# A Nanobody Against RecX: Recognition Around a Histidine

A histidine at the start of a helix, beside a loop tyrosine, marks this site on the regulatory protein RecX from Proteinivorax. Its ring offers both a flat face for packing and nitrogens for hydrogen bonding. The binder is a 112-residue nanobody. All structures and binding effects described here come from prediction, not from measurement.

Target sequence: MKKAIGKALRYLSYRARTELELKNYLDKKGVPQRDIEEIISELKNYGYINDDEYATQFINYQAFTKLKGPQKIKFELTKRGISRETMDSVFESLEIDFLEIAKKVTVKKKSTKTAQQLYGHLIRRGFYHNHAMYAIKALEKEEG

Starting nanobody: EVQLVESGGGLVQAGGSLRLSCVASGIDVESEVMAWYRQPPGNERDWVATISGSLTFYADSVKGRFTVSRDNAKNTLYLQMNSLEPEDTATYYCWDEKNFIWGQGTLVTVSS

The two are predicted to dock like this:
């Protein structure tokens, strides 16, 4: 138990982790499942892991710094073990305008890409098809 | 209640053609933003083409070779695939954006 908590704290010291990431790490280290559950509960109680905070920080970074769309962000959070309930709650509370982020991407890329290429670029970044279409149309209106 | 059912996949030689169909129920394809995606073996699902009203968009890798269309009377979305290459081998999926619904997929294998 004490050795496993020490391993968990070292793992968490390198970067923020989700509950699933910590469970998988401890499982790989041979920690019994009962002890893993106890360690997770303890570390959540002291605030060393918090999936809501993780999701909030991840979404903000991916949306505003990396200019990613919601489909790619949701896919990555799911892989990291964030529940649909947590994900939906955090997205709702943040109220991110992904159409405006899509427009930023089109402005940054318009000198190097056609409208068809910009559309495909937005889709690959995880924007919804409607947001991609509206971002392209908004760009055309500014030129017109 | 919304269902999308793909068909028309199969084995074809490089340079050949196939037409995929996606029969929809529970929605009206005329009013939807719909797309084709494909998932090559061992890879992530990748966007192929989109249709919305009179607008169409294509991934660079398929532009000029693939055509997305629909028949509103049959409530069916189509993907005409010409000049097929081995790299086009994948399971092809129909997507409806409003409902976030996938079809079951149809396998296309292009042999060299």
């Amino acid at each position: 138990m004490k050795k496993a908590i020490g391993k968990a704290l070292r793992y968490l010291s390198y970067r923020a982790r989700t509950e699933l990431e910590l469970k998988n790490y401890l499982d790989k280290k041979g920690v019994p499942q009962r002890d893993i559950e106890e360690i997770i509960s303890e570390l959540k109680n002291y605030g060393y892991i918090n999936d809501d905070e993780y999701a909030t920080q991840f979404i903000n970074y991916q949306a505003f710094t990396k200019l990613k769309g919601p489909q790619k962000i949701k896919f990555e959070l799911t892989k990291r073990g964030i529940s649909r309930e947590t994900m939906d709650s955090v997205f709702e509370s943040l109220e991110i305008d992904f159409l405006e982020i899509a427009k930023k991407v089109t402005v940054k890329k318009k000198s190097t890409k056609t409208a068809q290429q910009l559309y495909g670029h937005l889709i690959r970044r995880g924007f919804y098809h409607n947001h991609a279409m509206y971002a392209i149309k908004a760009l055309e209106k500014e030129e017109g | 209640e919304v269902q999308l059912v793909e068909s028309g996949g199969g084995l074809v030689q490089a340079g050949g053609s196939l037409r995929l169909s996606c029969v929809a129920s529970g929605i009206d394809v005329e009013s939807e933003v719909m797309a084709w995606y494909r998932q090559p073996p061992g890879n992530e699902r990748d966007w192929v083409a989109t249709i919305s009203g009179s607008l169409t968009f294509y991934a660079d890798s398929v532009k000029g070779r693939f055509t997305v269309s629909r028949d509103n009377a049959k409530n069916t979305l189509y993907l005409q695939m010409n000049s097929l290459e081995p790299e086009d081998t994948a399971t092809y999926y129909c997507w409806d954006e409003k409902n976030f619904i996938w079809g079951q997929g149809t396998l296309v294998t292009v042999s060299s």

Residues are numbered sequentially along each chain, not by an antibody scheme. The histidine is the target's H129, and its neighbor is Y128. Each variant mutates the working design, the best nanobody so far.

## T50L and E97S

The binder's T50, in CDR2, packs against and hydrogen-bonds to target Y119 and H129. Its E97, in CDR3, lies against target Y128 and H129 and bonds to the backbone of H129 and N130. Swapped into the working design, T50L and E97S are predicted to impair binding severely. No reliable pose emerges. Both mutations remove polar anchors near the histidine, so either could be responsible.

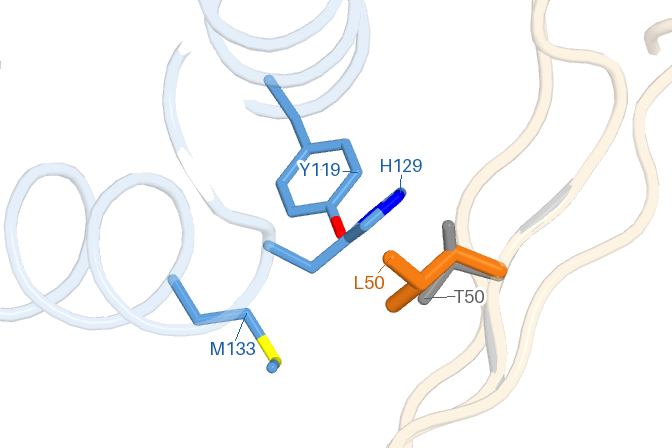
T50L laid onto the earlier pose near target Y119, H129 and M133, with the old side chain gray, the new one orange and target residues blue. Only one of the repeated predictions is pictured each time, with dashes for its possible hydrogen bonds; the discussion ignores those that don't recur across predictions.

## A35V and F57Y

A35, in CDR1, grazes target H129, while F57, in CDR2, rests on target Q116, Y119 and M133. The double mutant is expected to bind about as well as the working design. Valine packs against H129, and tyrosine keeps Q116 and Y119 but leaves M133. The gain and loss may cancel, and neither mutation is kept.

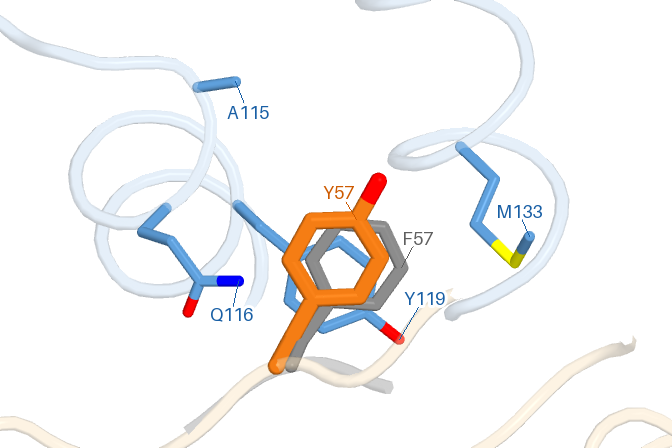
F57Y beside target A115, Q116, Y119 and M133.

## E97T

This mutation shortens the glutamate that reaches the backbone of target H129 and N130. Relative to the working design, E97T is predicted to bind worse. Threonine still touches H129 but loses Y128 and the backbone bonds, and binder V33 parts from target M133. A carboxylate suits the exposed amide groups at the start of a helix, and threonine appears too short to substitute.

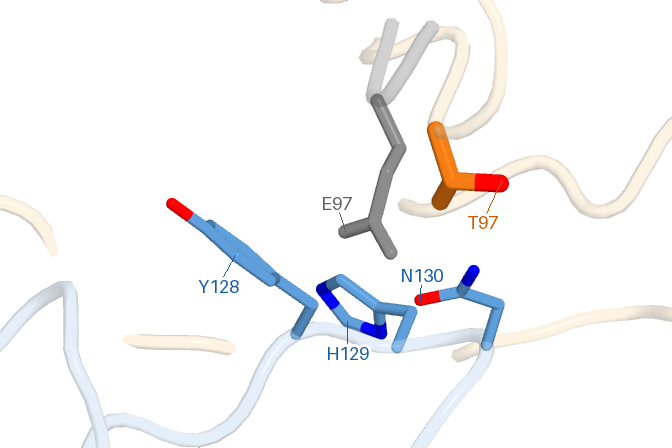
E97T beside target Y128, H129 and N130.

## V33I and E97L

V33, in CDR1, contacts target M133, and E97 holds the backbone around H129. This variant is predicted to bind far less tightly than the working design, and its placement is uncertain. Leucine cannot accept hydrogen bonds, a likely cause, although the effect of isoleucine cannot be separated.

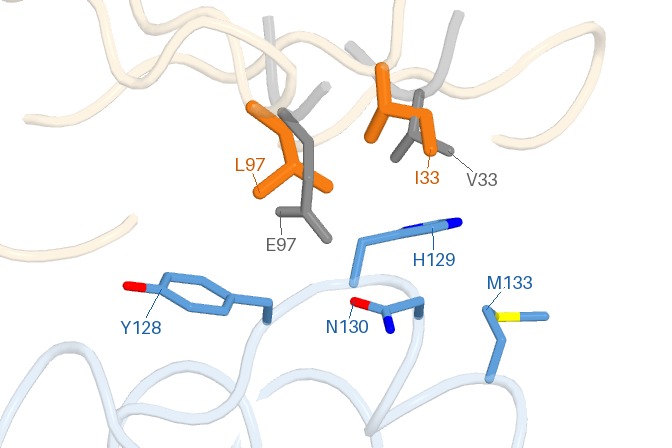
V33I and E97L with target Y128, H129, N130 and M133.

## D28T

D28, in CDR1, has no lasting contact with the target. With D28T in place, computed binding stays about the same. Threonine also stays clear of the target, which would explain the indifference, and the working design is unchanged.

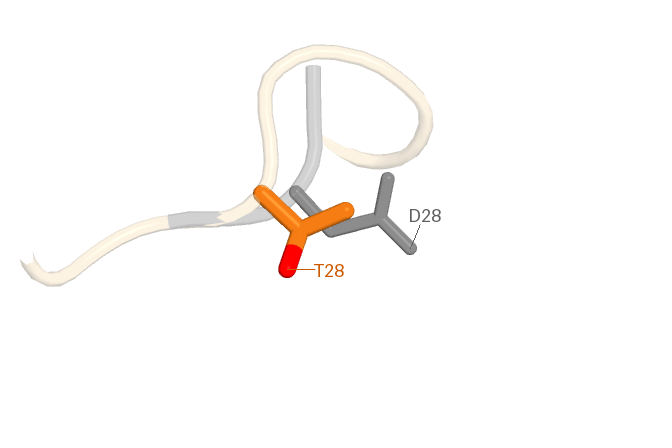
D28T, with no target residue near enough to draw.

## T50F and L55M

T50 bonds to target Y119 and H129, whereas L55, also in CDR2, only brushes target M133 and K137. With T50F and L55M included, the binder is expected to fall far short of the working design. No dependable pose is found. A bulky ring in place of a small hydroxyl-bearing side chain is the likelier culprit, but the pair does not establish this.

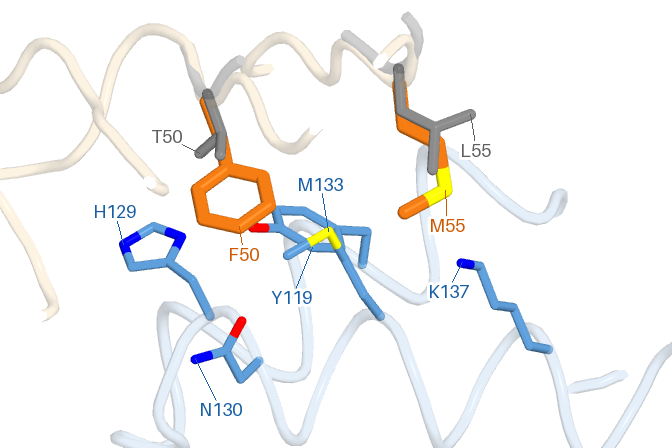
T50F and L55M laid onto the earlier pose, near target Y119, H129, N130, M133 and K137.

## F57E and E97S

F57 covers target Q116, Y119 and M133, and E97 spans Y128 to N130. Together, F57E and E97S are predicted to weaken binding sharply, and the complex cannot be modelled with confidence. A charge replaces a packing ring just as the backbone anchor is shortened, and either could do the damage.

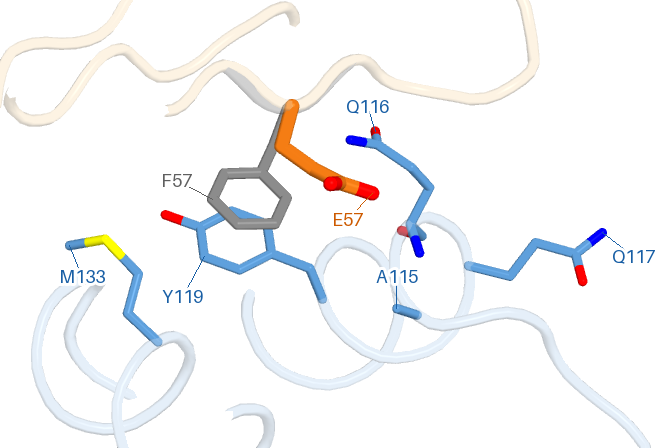
F57E laid onto the earlier pose, near target A115, Q116, Q117, Y119 and M133.

## V33S and A35Q

V33 packs against target M133, and A35 lies at the margin of H129. The V33S and A35Q mutant is expected to bind much as the working design does. The pose shifts, with serine meeting H129 and glutamine skimming target Y119, I123 and H129. Binder Y37 trades H129 for a hydrogen bond to target Q71, and binder W47 also leaves the histidine. Binder S52 bonds to H129, while binder D46 forms a salt bridge with target R124. These exchanges seem to balance, and the mutations are set aside.

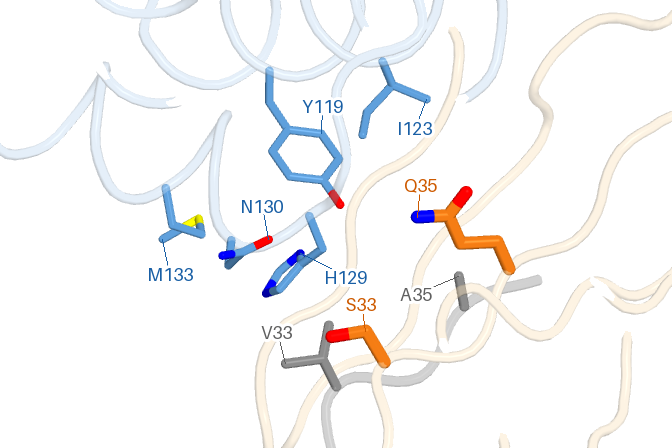
V33S and A35Q among target Y119, I123, H129, N130 and M133.

## L55R

L55 makes only glancing contact with target M133 and K137. Relative to the working design, L55R is predicted to bind better, and it is carried forward. Arginine itself merely grazes M133, but the pose moves. Binder R45 now packs against target F75, and binder S52 and F57 against H129. Binder V33 leaves M133, and Y37 leaves H129. The benefit may lie in this reseating, since arginine's own contacts do not explain it.

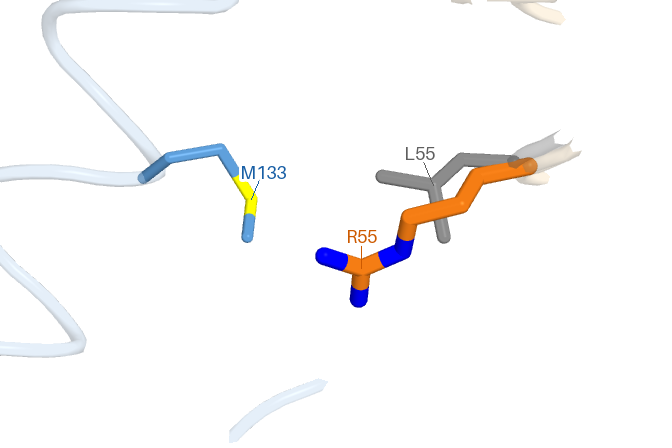
L55R near target M133, with the old binder laid onto the new pose.

## D28T and R55S

D28 remains away from the target, and R55 just reaches target M133. This variant is predicted to bind more tightly and becomes the working design. Neither new residue makes a persistent contact, but binder D46 gains the salt bridge to target R124. The earlier neutrality of D28T points tentatively toward position 55, though that comparison preceded the change of pose. How either mutation would promote the bridge is unclear.

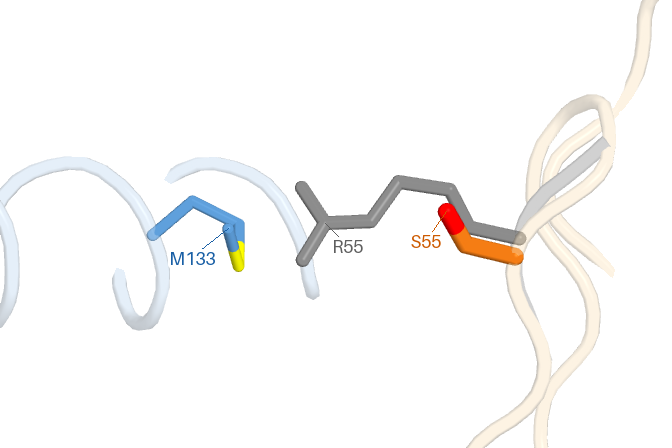
R55S near target M133.

## F57H

In the current pose, F57 packs against target Y119, H129 and M133. With F57H in place, modelled binding is about the same. Histidine retains only Y119, while the backbone of binder Y58 gains a hydrogen bond to target Q116. As with tyrosine, a ring against Y119 may be sufficient. Phenylalanine stays.

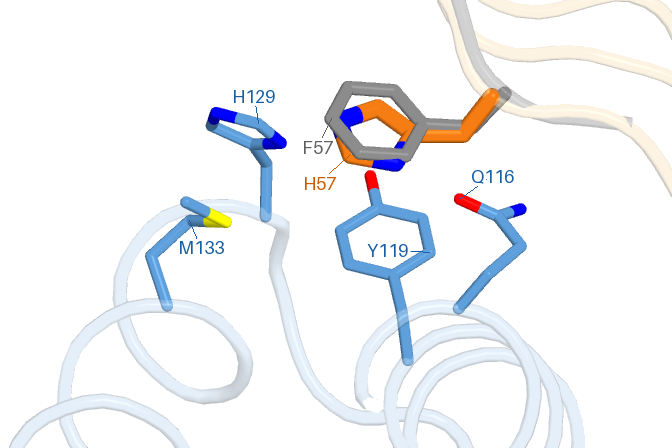
F57H with target Q116, Y119, H129 and M133.

## T50F

T50 now sits only lightly against target Y119 and H129. Carrying T50F alone, the binder is expected to underperform the working design by a wide margin. The ring packs against target I123 and H129, but binder S52 loses its hydrogen bond to H129, and E97 loses its packing there. The added bulk probably displaces more useful partners of the histidine.

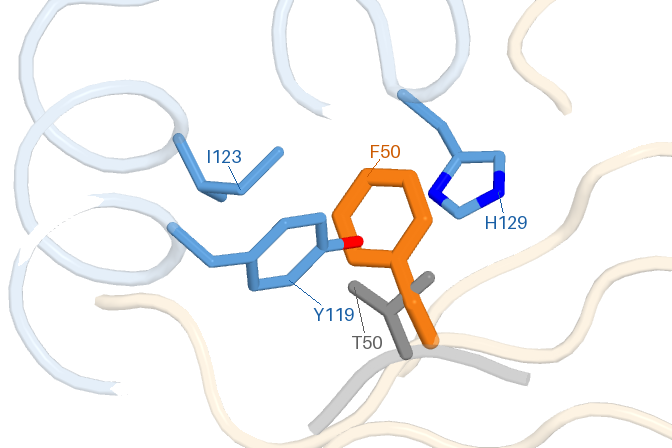
T50F beside target Y119, I123 and H129.

## F100Y

F100, in CDR3, now lies against target Q71 and K74, with its backbone bonded to target R84. Introducing F100Y leaves predicted binding essentially unaltered. Tyrosine preserves these contacts and adds hydrogen bonds to the backbone of target Q71 and F75, but binder W102 loses F75. That loss, or the cost of stripping water from the hydroxyl, may offset the bonds. The mutation is not adopted.

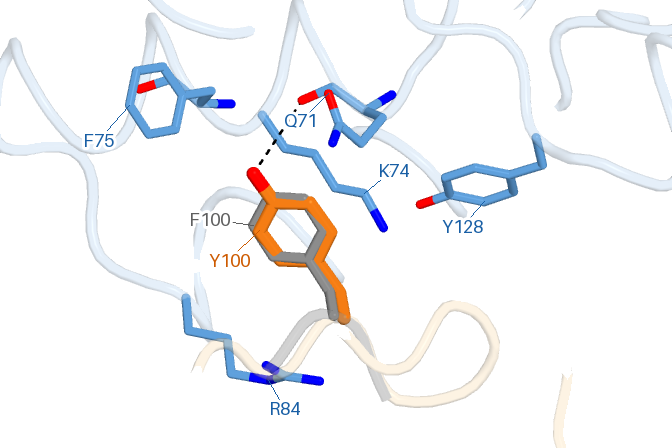
F100Y with target Q71, K74, F75, R84 and Y128.

## E97S

E97 still packs against target Y128 and H129 and bonds to the H129 backbone. The E97S mutant is expected to bind far less avidly than the working design. Serine makes no stable contact, and binder S52 and F57 lose their packing against H129. Binder E44 replaces R45 on target F75, and binder T50 engages target Y119, evidently without compensating. Glutamate's reach and carboxylate seem to organize the neighboring contacts, and their removal could account for both earlier variants containing E97S.

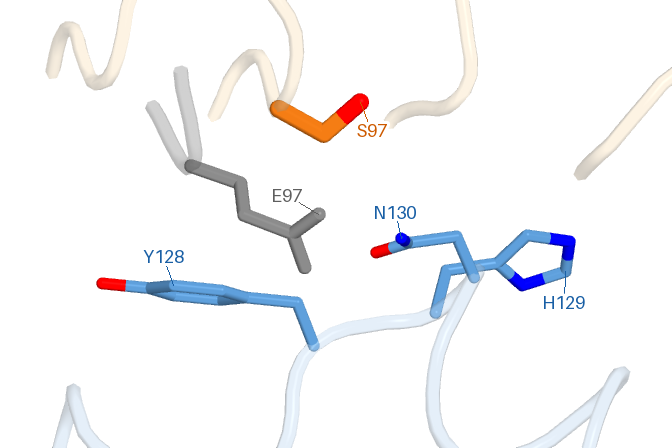
E97S near target Y128, H129 and N130.

## S52T and F100Y

S52, in CDR2, packs against and hydrogen-bonds to target H129, while F100 contacts target Q71, K74 and R84. Relative to the working design, this pair is computed to bind about the same. Threonine keeps the packing without the hydrogen bond, and tyrosine again bonds to the Q71 and F75 backbone. Since F100Y alone is neutral, the S52 bond appears dispensable here. Neither mutation is retained.

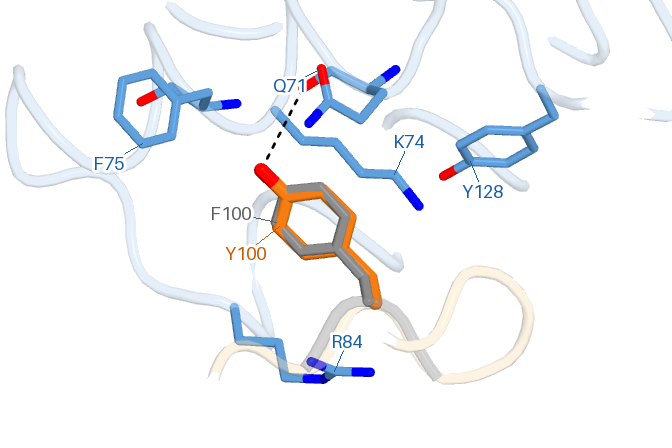
F100Y, in the variant also carrying S52T, with target Q71, K74, F75, R84 and Y128.

## T50N and W95F

T50 is in weak contact with target Y119 and H129, and W95, in CDR3, packs against target Q71 and Y128. This variant is predicted to bind more tightly than the working design and replaces it. Asparagine hydrogen-bonds to Y119, and phenylalanine keeps tryptophan's packing partners, although binder Y37 loses a hydrogen bond to Q71. A compact amide may reach Y119 without crowding H129, but neither mutation can be credited alone.

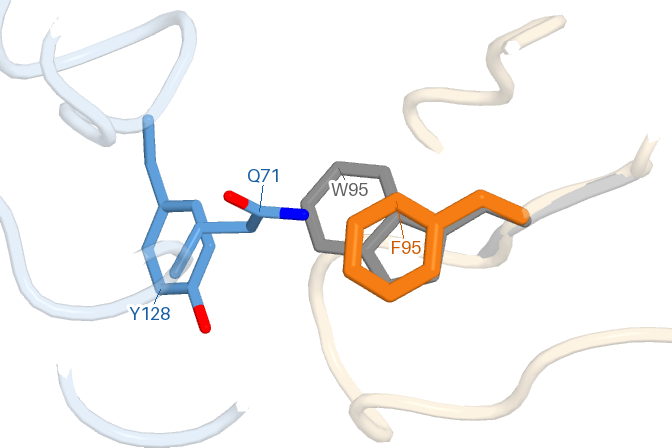
W95F against target Q71 and Y128.

## The resulting design

The best design overall carries D28T, T50N, L55S and W95F. It is predicted to bind far better than the starting nanobody, with a confidently modelled interface.

Final nanobody: EVQLVESGGGLVQAGGSLRLSCVASGITVESEVMAWYRQPPGNERDWVANISGSSTFYADSVKGRFTVSRDNAKNTLYLQMNSLEPEDTATYYCFDEKNFIWGQGTLVTVSS

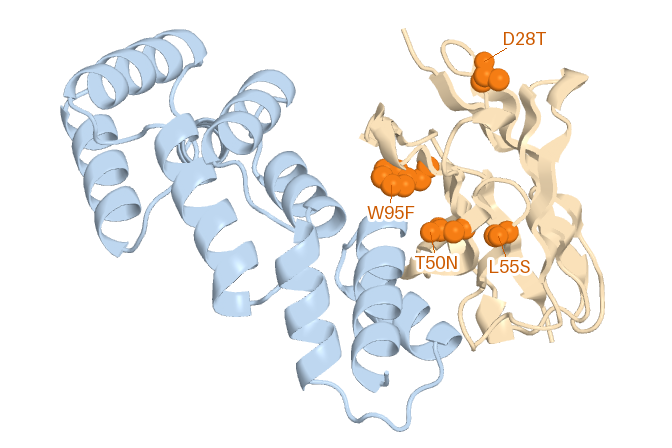
The final complex, with the target pale blue, the binder pale orange and the side chains that differ from the start as orange spheres.

## What the target asks of a binder

The predictions favor surrounding target H129 without crowding it. Binder V33, S52, F57 and E97 all pack there, and the clearest preference is for glutamate at 97, which reaches the histidine's backbone. Position 50 suits a compact polar residue able to bond to target Y119. Position 57 accepts phenylalanine, tyrosine or histidine against that same residue.

Aromatic side chains cover much of the remaining site. Binder W47 lies across target Y119, G120, I123 and R124, and F95 meets Q71 and Y128. Binder F100 spans target Q71, K74 and F75, with R45 and W102 also against F75. Polar links complete the interface, from binder D46 to target R124, binder K63 to target Q116, and the backbone of binder N99 and F100 to target R84. Positions 28 and 55 need no steady contact of their own.

The predictions argue against shortening the glutamate at 97 or placing a bulky ring at 50. Leucine at either position is also suspect, though it is seen only in combination. Added hydrogen bonds, as at position 100, bring no automatic gain in predicted affinity.